# Redesigning a minibinder for a SiaC family protein

A tryptophan on an N-terminal helix is the most distinctive residue of this site, which continues along that helix, through a loop and onto nearby strands. The target is a SiaC family regulatory phosphoprotein domain-containing protein from Microscilla, and the binder is a 92-residue helical protein. All structures and outcomes here are computed, and none has been checked by experiment.

Target sequence: MTIHWFSLVMALLLKTSMRNLILKESKKIFTNPSVKLNAQTGKCDIIGESFIENASEFYQPVFDWLNAYTEKIKGEMVWSFRMEYFNSSSAKVITNLLKTLKRYEQNGGKVTVNWYYPSYNMALLEDGECLSDVSRLKFNFVLYQASPPPRRTKVQIKK

Starting binder: SLDAYYEFVDRAFAVVGRVAAEEGDSELRMRLYDELGRIMEEADVPLPQRAWDLLAEIRAAEAAGSPRPRALLTEFVLAIRQMLQEAFEREQ

Structure prediction before any mutation:
């Protein structure tokens, strides 16, 4: 009985003290998404555009956080992806992330993946289906209503 | 900033962990509660009133020889967890 309380409170201390990860969205020549990984709840969100030259460098903190969470906390995670666009270097890194989540699941971890796609862009659904197949991780696909962003004209692009 | 919250949490939880590990020495636990109070006074972030109330209740229960300090200490950690969740959400 004393051992159960001590083990439970020490686990609670460890989980509570683990830092969350926040990476803010940036929209310059290259664009990175918003990343919010919550060690308390296991809620992990990646939202926005990923047009990144060195995707491995940008996403490295995500892998570091995930390795720490799966090693130390071993909790349930819910990953939500709401991607507006992602280039090939980002796709490769996201695939590796999903394979890491699959390995955690195979080792007895609990992982839920929600893949959000907008009503105007079914290609994002197809991208999610491909990523689910390649990683062998089951996704919940979530349609949301949205309007496409305004198109840029050639005159506006000359800058 | 979240860094200041985690600096407090690291200091405070080191003391809580020592309290949790201390089985036989009520006087040492009381001194550790005093150190926790000082860490809370020195904190650079607003702490919830619930955490202060729990620390006072922990001390009173310990002085009375009650078994309640364990449950109250767990509630204290949960109050700090709630504070962190609220701080994290404000970063939105």
């Amino acid at each position: 009985m004393t051992i159960h309380w001590f083990s439970l409170v020490m686990a609670l201390l460890l989980k509570t003290s683990m830092r969350n990860l926040i990476l803010k969205e940036s929209k310059k020549i290259f664009t990175n998404p918003s990343v919010k990984l919550n060690a308390q709840t296991g809620k992990c969100d990646i939202i926005g555009e990923s047009f990144i030259e060195n995707a491995s460098e940008f996403y490295q903190p995500v892998f570091d956080w995930l390795n720490a969470y799966t090693e130390k906390i071993k909790g349930e995670m819910v990953w939500s992806f709401r991607m507006e666009y992602f280039n090939s270097s980002s796709a490769k890194v996201i695939t590796n992330l999903l394979k890491t989540l699959k390995r955690y699941e195979q080792n007895g971890g609990k992982v839920t993946v929600n893949w959000y796609y907008p009503s105007y862009n079914m290609a994002l659904l197809e991208d999610g289906e491909c990523l689910s197949d390649v990683s062998r991780l089951k996704f919940n696909f979530v349609l949301y209503q949205a309007s496409p962003p305004p198109r840029r004209t050639k005159v506006q692009i000359k800058k | 900033s979240l860094d200041a919250y985690y600096e407090f949490v690291d200091r405070a939880f080191a003391v809580v962990g020592r309290v949790a590990a201390e089985e036989g020495d009520s006087e040492l636990r009381m001194r550790l509660y005093d150190e926790l109070g000082r860490i809370m006074e020195e904190a650079d972030v607003p702490l919830p009133q619930r955490a202060w109330d729990l620390l006072a209740e922990i001390r009173a229960a310990e002085a009375a020889g009650s078994p309640r300090p364990r449950a109250l200490l767990t509630e204290f950690v949960l109050a700090i967890r709630q504070m962190l969740q609220e701080a994290f959400e404000r970063e939105q």

In the starting model, binder helices 1 and 4 lie against the target helix from T2 to S17. Helix 1 also reaches target R19 and N20, and the binder's C-terminal end meets target I22, K36 and N38. Each variant carries one or more swaps in the binder and is compared with the incumbent, the best design so far.

## Variant 1: D3E

Q: What does lengthening an acidic side chain in helix 1 with D3E do?

A: Predicted binding is unchanged. Binder D3 has no lasting contact with the target, while E3 forms a salt bridge with target R19. Binder D10 already pairs with that arginine in the starting design, which may be why another acid adds little. The incumbent stays.

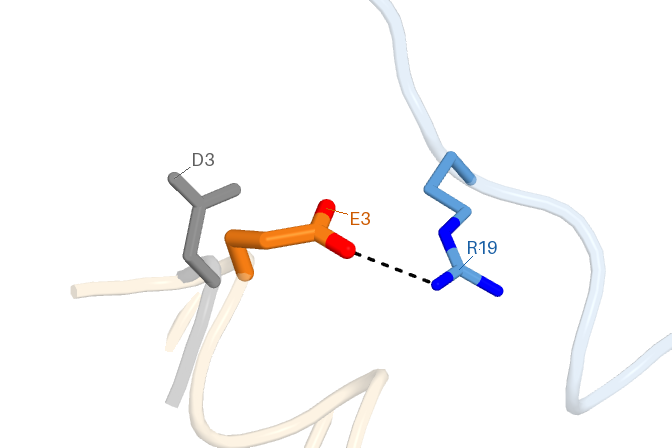
D3E beside target R19, with the old side chain gray, the new one orange and target residues blue. These views use one predicted model apiece and draw its polar contacts as dashes; the text counts only contacts that most of the models share.

## Variant 2: F88E

Q: How does F88E, an acid for an aromatic ring in helix 4, fare?

A: Predicted affinity rises. Binder F88 rests against target N20, I22 and N38, whereas E88 hydrogen-bonds to N20, a plausible fit for this partly polar patch.

Other contacts shift too. Binder D3 replaces D10 as the partner of target R19, the backbone of binder R70 bonds to target W5, and binder R81 meets target Q40, while binder Q92 stops leaning on target K36. The gain may therefore reach beyond the new bond at 88. F88E is carried forward.

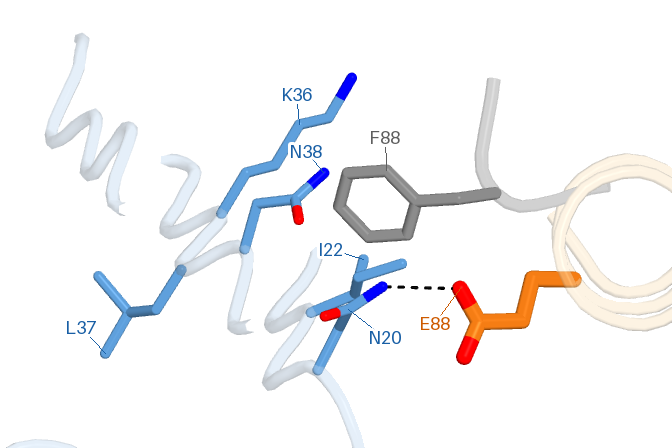
F88E with target N20, I22, K36, L37 and N38.

## Variant 3: D3E, E23Q, W52Y

Q: What follows from combining D3E, E23Q and W52Y?

A: Predicted binding is sharply reduced. Binder position 3 keeps its salt bridge with target R19, and neither loop position 23 nor position 52 in helix 3 engages the target before or after. Binder D10 regains R19, but binder Y6, R81 and Q92 lose their packing against target S17, Q40 and I22, respectively. The contacts do not reveal which swap is responsible, and none is kept.

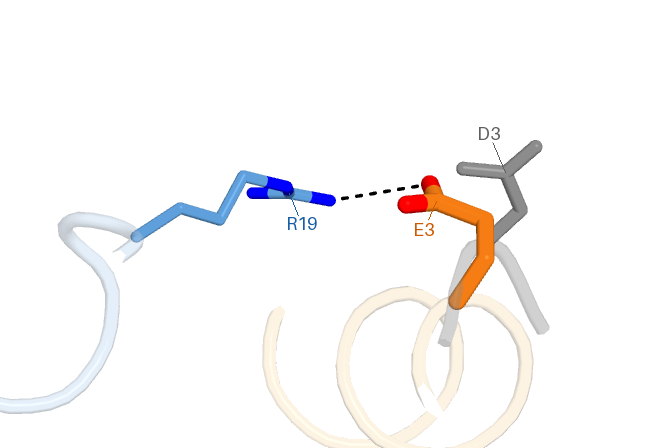
D3E with target R19.

## Variant 4: D3Q, Y6L, E91K

Q: How does the complex respond to D3Q, Y6L and E91K?

A: The set is computed to be highly unfavorable, and the binder can no longer be placed reliably. D3Q removes the charge that pairs with target R19, and Y6L removes the ring lying against target S17 and R19. E91K reverses a loop charge that has no stable partner. Weakening both holds on R19 could be costly, but the swaps cannot be judged separately. The incumbent stands.

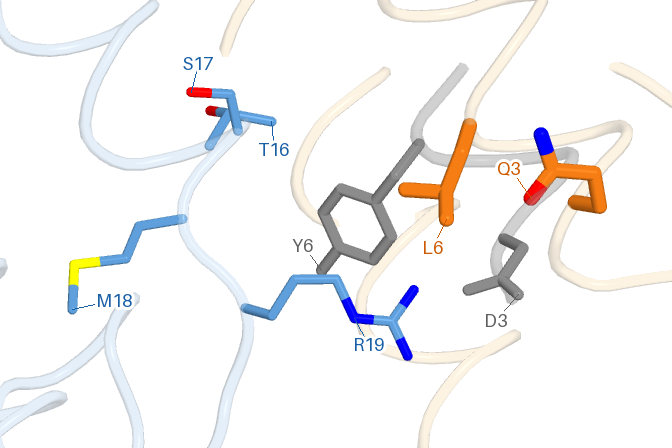
Y6L and D3Q with target T16, S17, M18 and R19.

## Variant 5: R70Y

Q: What is the effect of R70Y in helix 4?

A: This swap is predicted to destabilize the complex severely, leaving no trustworthy binding arrangement. In the incumbent, binder R70 lies against target W5 and hydrogen-bonds to it through its own backbone. A rigid ring may be unable to follow the path of the long, flexible arginine. R70 is retained.

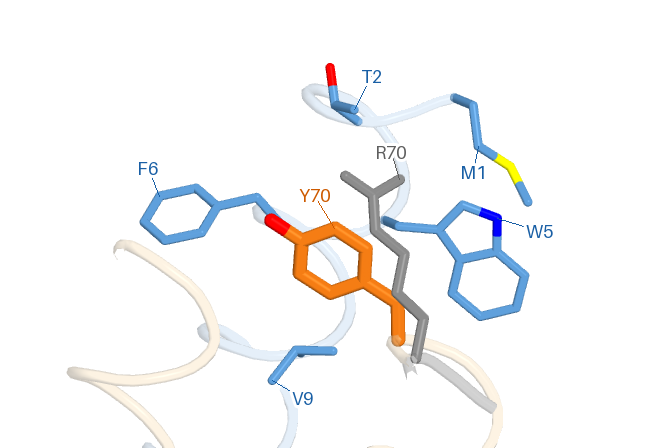
R70Y with target M1, T2, W5, F6 and V9.

## Variant 6: D10N, A21R, L78F

Q: What happens with D10N and A21R in helix 1, plus L78F in helix 4?

A: Predicted affinity falls steeply, and the binder's position becomes uncertain. Beforehand, binder D10 only grazes target S17, binder A21 grazes target F6, and binder L78 sits against target L12. The larger side chains at 21 and 78 might crowd the target helix, while N10 gives up a charge. No single cause is isolated, and all three are dropped.

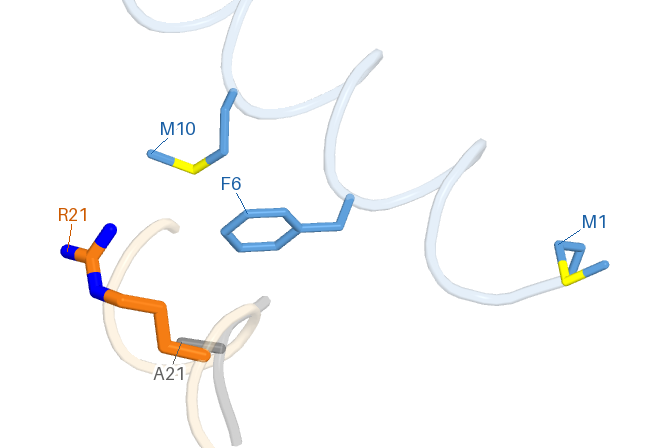
A21R with target M1, F6 and M10.

## Variant 7: G17S

Q: What comes of adding a small side chain to helix 1 with G17S?

A: Predicted binding stays about level. Binder G17 brushes target M10 and L13, while S17 makes fuller contact with M10. There seems to be room for serine, though a polar hydroxyl may offer little to these hydrophobic neighbors. The incumbent keeps its glycine.

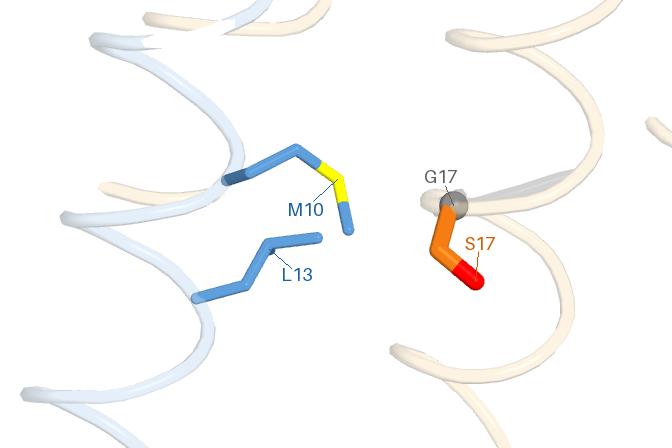
G17S with target M10 and L13.

## Variant 8: E23P

Q: How does E23P, in the loop after helix 1, affect the design?

A: The swap is computed to be unfavorable. Neither residue holds a contact with the target, so the interface offers no direct explanation. Proline restricts the backbone and lacks an amide hydrogen, which may disturb the turn. It is not adopted.

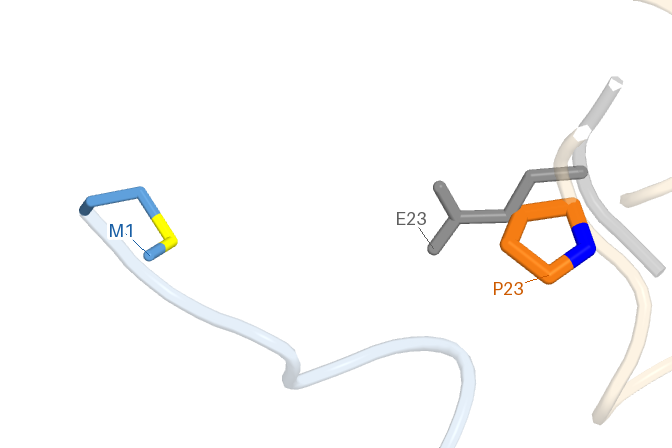
E23P with target M1.

## Variant 9: L73M, L78I, E88Q

Q: Where do L73M, L78I and E88Q, all in helix 4, take the design?

A: Predicted binding is greatly reduced, and the modelled docking becomes unreliable. In the incumbent, binder L73 touches target W5, binder L78 touches target L12, and binder E88 bonds to target N20. Methionine and isoleucine preserve hydrophobicity but alter shape, which could spoil a close fit, although their effects cannot be separated from that of E88Q. The incumbent remains.

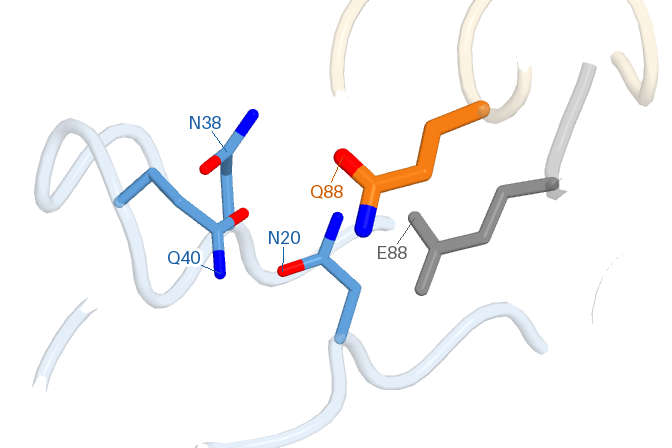
E88Q with target N20, N38 and Q40.

## Variant 10: D3E, V9I, E88Q

Q: What about D3E and V9I together with E88Q?

A: Predicted affinity hardly moves. Binder E3 maintains the salt bridge with target R19, and I9 contacts target S17 as valine does. Binder Q88 hydrogen-bonds to target Q40 in place of N20. Binder D10 regains R19, while binder R81 and Q92 lose their packing against target Q40 and I22.

Because E88Q is tolerated here, the leucine swaps become the likelier suspects in variant 9. Nothing is carried forward.

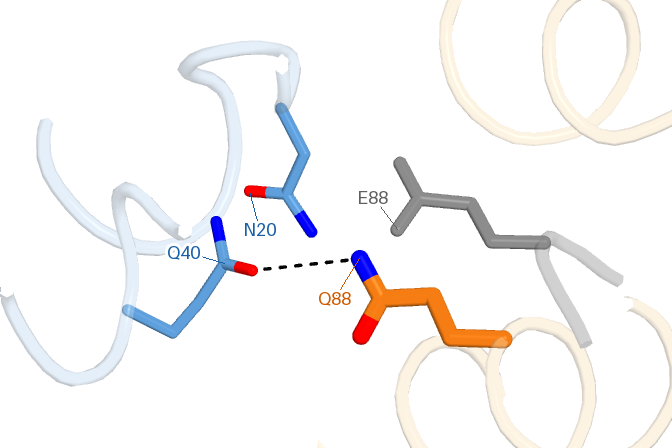
E88Q with target N20 and Q40.

## Variant 11: L73F

Q: What does the single swap L73F do?

A: It is predicted to destabilize the complex strongly. Binder L73 nestles against target W5, but the larger F73 makes only glancing contact. The hydrogen bonds to W5 from binder T74 and the R70 backbone also disappear. The ring probably disrupts the fit around the tryptophan, so L73 stays.

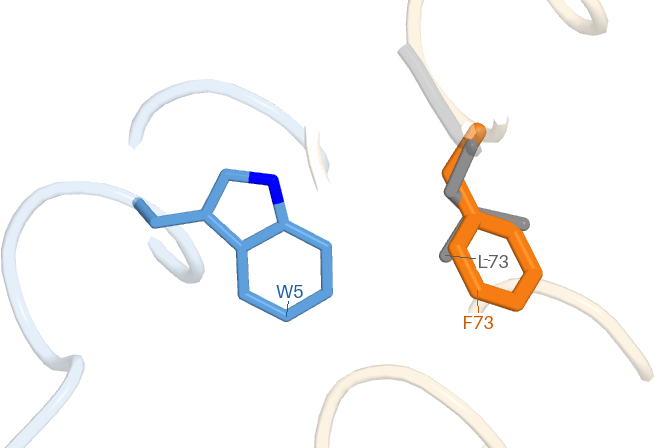
L73F with target W5.

## Variant 12: V9I, E23Q, E88F

Q: How do V9I, E23Q and E88F perform together?

A: Predicted binding is greatly improved. Binder I9 still meets target S17, and Q23, like E23, has no persistent target contact. The restored F88 trades the hydrogen bond to target N20 for packing across target N20, I22, K36 and N38, and its backbone bonds to K36.

Binder Y6 gains a bond to the target N20 backbone, and binder R70 gains one to target T2. Binder D10 takes over target R19 from D3, while binder Y6 and Q92 let go of target S17 and I22.

No swap can claim the credit alone: F88 is outperformed by glutamate in variant 2, and V9I and E23Q have each appeared in sets that brought no gain. The benefit may depend on the combination. All three enter the new incumbent.

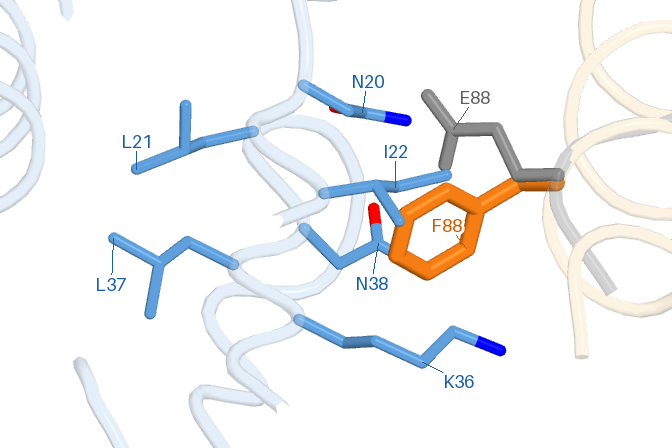
E88F with target N20, L21, I22, K36, L37 and N38, the old binder laid onto the new pose.

## Variant 13: F88Y

Q: What difference does the added hydroxyl of F88Y make?

A: Predicted affinity falls. Binder Y88 bonds to the target N20 backbone and still touches N20 and I22, but loses target K36 and N38. Binder Y6 and R81 lose their bonds to the backbones of target N20 and Q40. Y6 returns to target S17, and binder D3 replaces D10 at target R19. Satisfying the hydroxyl may draw the ring out of its broader seat. F88 is kept.

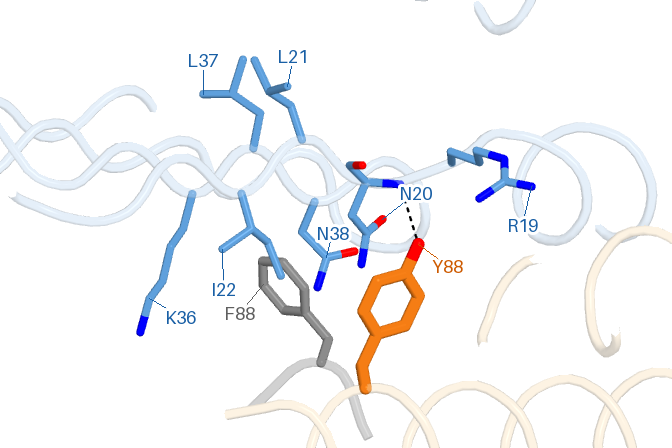
F88Y with target R19, N20, L21, I22, K36, L37 and N38.

## Variant 14: R70S

Q: How does shortening a helix 4 side chain with R70S play out?

A: Predicted binding is reduced. Binder S70 retains the packing and backbone bond with target W5, but loses arginine's packing and hydrogen bond with target T2. Serine is probably too short to span both. Together with R70Y, this suggests that reach and flexibility matter here. R70 stays.

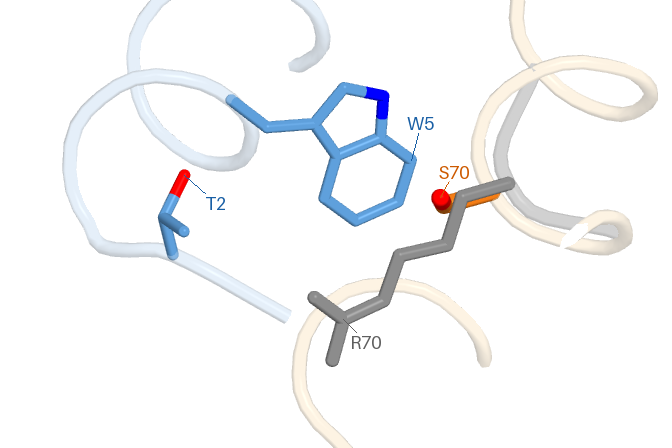
R70S with target T2 and W5.

## Variant 15: E89Q

Q: What results from neutralizing a charge late in helix 4 with E89Q?

A: The change is computed to be unfavorable. Binder E89 only skims target K36, and Q89 has no regular contact. Attraction between the acid and the lysine may help even without a salt bridge, though so faint a contact is thin evidence. The incumbent keeps E89.

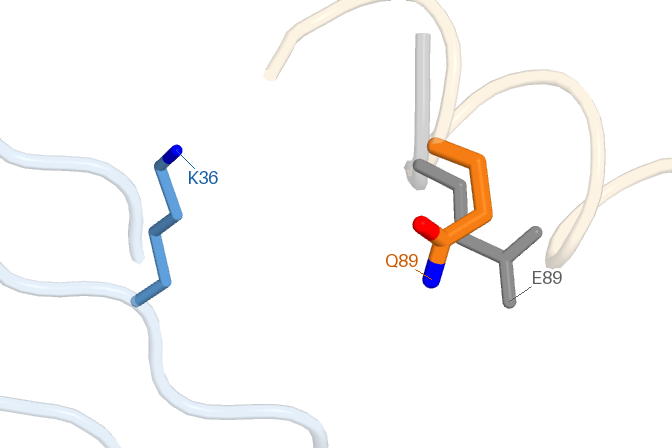
E89Q with target K36.

## Variant 16: V77A, L84F, F88D

Q: What do V77A, L84F and F88D do to the complex?

A: They are predicted to destabilize it drastically, and no dependable placement emerges. V77A trims a side chain lying against target L12 and L13, L84F adds bulk beside target Q40, and F88D replaces the ring spanning target N20, I22, K36 and N38 with a short acid. Any could contribute, and since glutamate is tolerated at 88 earlier, charge alone is a doubtful explanation. None is kept.

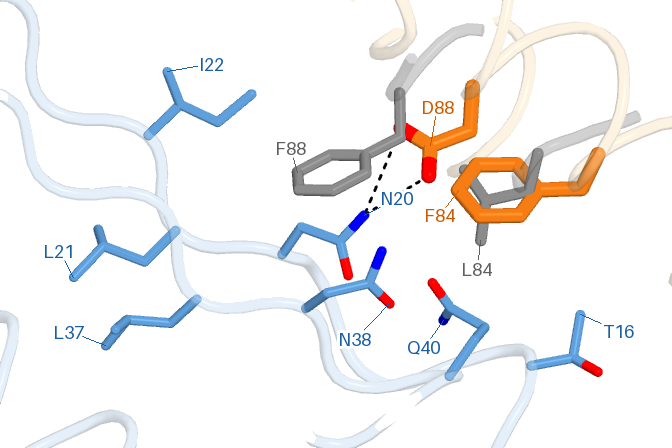
F88D and L84F with target T16, N20, L21, I22, L37, N38 and Q40.

## Variant 17: F13S

Q: What is the outcome of F13S in the middle of helix 1?

A: Predicted affinity drops. Binder F13 covers target L13 and T16, whereas S13 scarcely reaches target L13 and S17. Binder I9 picks up target T16, but binder R70 loses its bond to target T2, and binder R81 ends up near the like-charged target K15. Lost hydrophobic coverage is the likely cost. F13 remains.

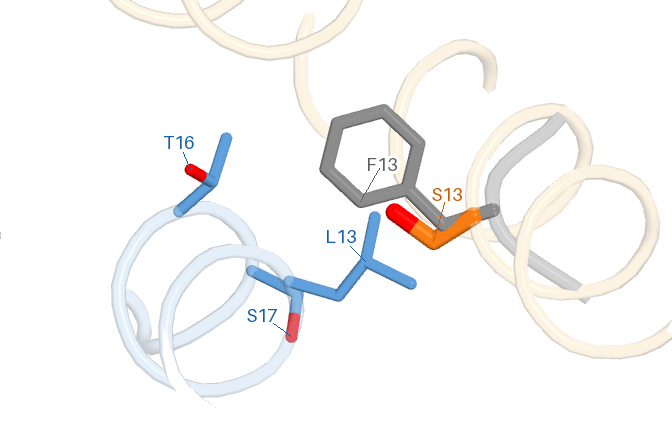
F13S with target L13, T16 and S17.

## The final design

Variant 12 is the best overall, with a confidently modelled interface and much better predicted binding than the start. With F88 restored, it differs from the starting binder only by V9I and E23Q. Neither is tested alone, and their own contacts do not explain the size of the gain.

Final binder: SLDAYYEFIDRAFAVVGRVAAEQGDSELRMRLYDELGRIMEEADVPLPQRAWDLLAEIRAAEAAGSPRPRALLTEFVLAIRQMLQEAFEREQ

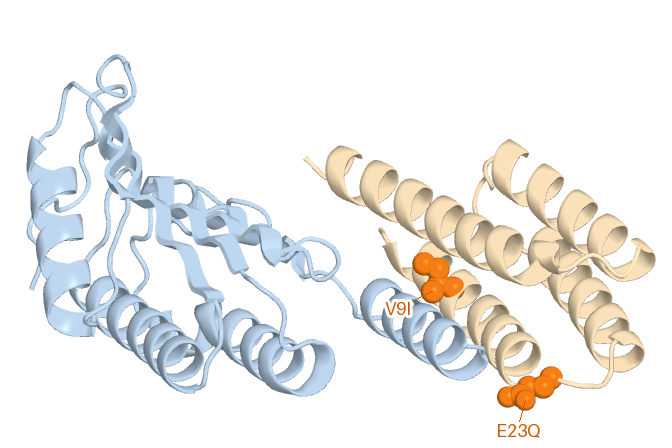
The final complex, with the target pale blue, the binder pale orange and side chains that differ from the start as orange spheres.

## What this target wants from a binder

Around target W5, the predictions favor a long, flexible arginine at binder 70 that also reaches target T2, and leucine at 73, with binder T74 supplying a hydrogen bond. Along target L12, L13 and T16, they favor hydrophobic coverage, most clearly from binder F13. Binder V16, V77 and L78 also line this stretch, though none is tested alone.

At the target loop, the best model has binder I9 against S17, Y6 against M18 and R19, and an acid at 10 paired with R19. Binder R81, L84 and Q85 gather around target Q40. With I9 and Q23 present, the predictions favor phenylalanine at 88 across target N20, I22, K36 and N38, and an acid at 89.

They disfavor aromatic rings at 70 or 73, serine at 13 or 70, tyrosine at 88 and proline at 23. Extra contacts from glutamate at 3 or serine at 17 bring no predicted gain.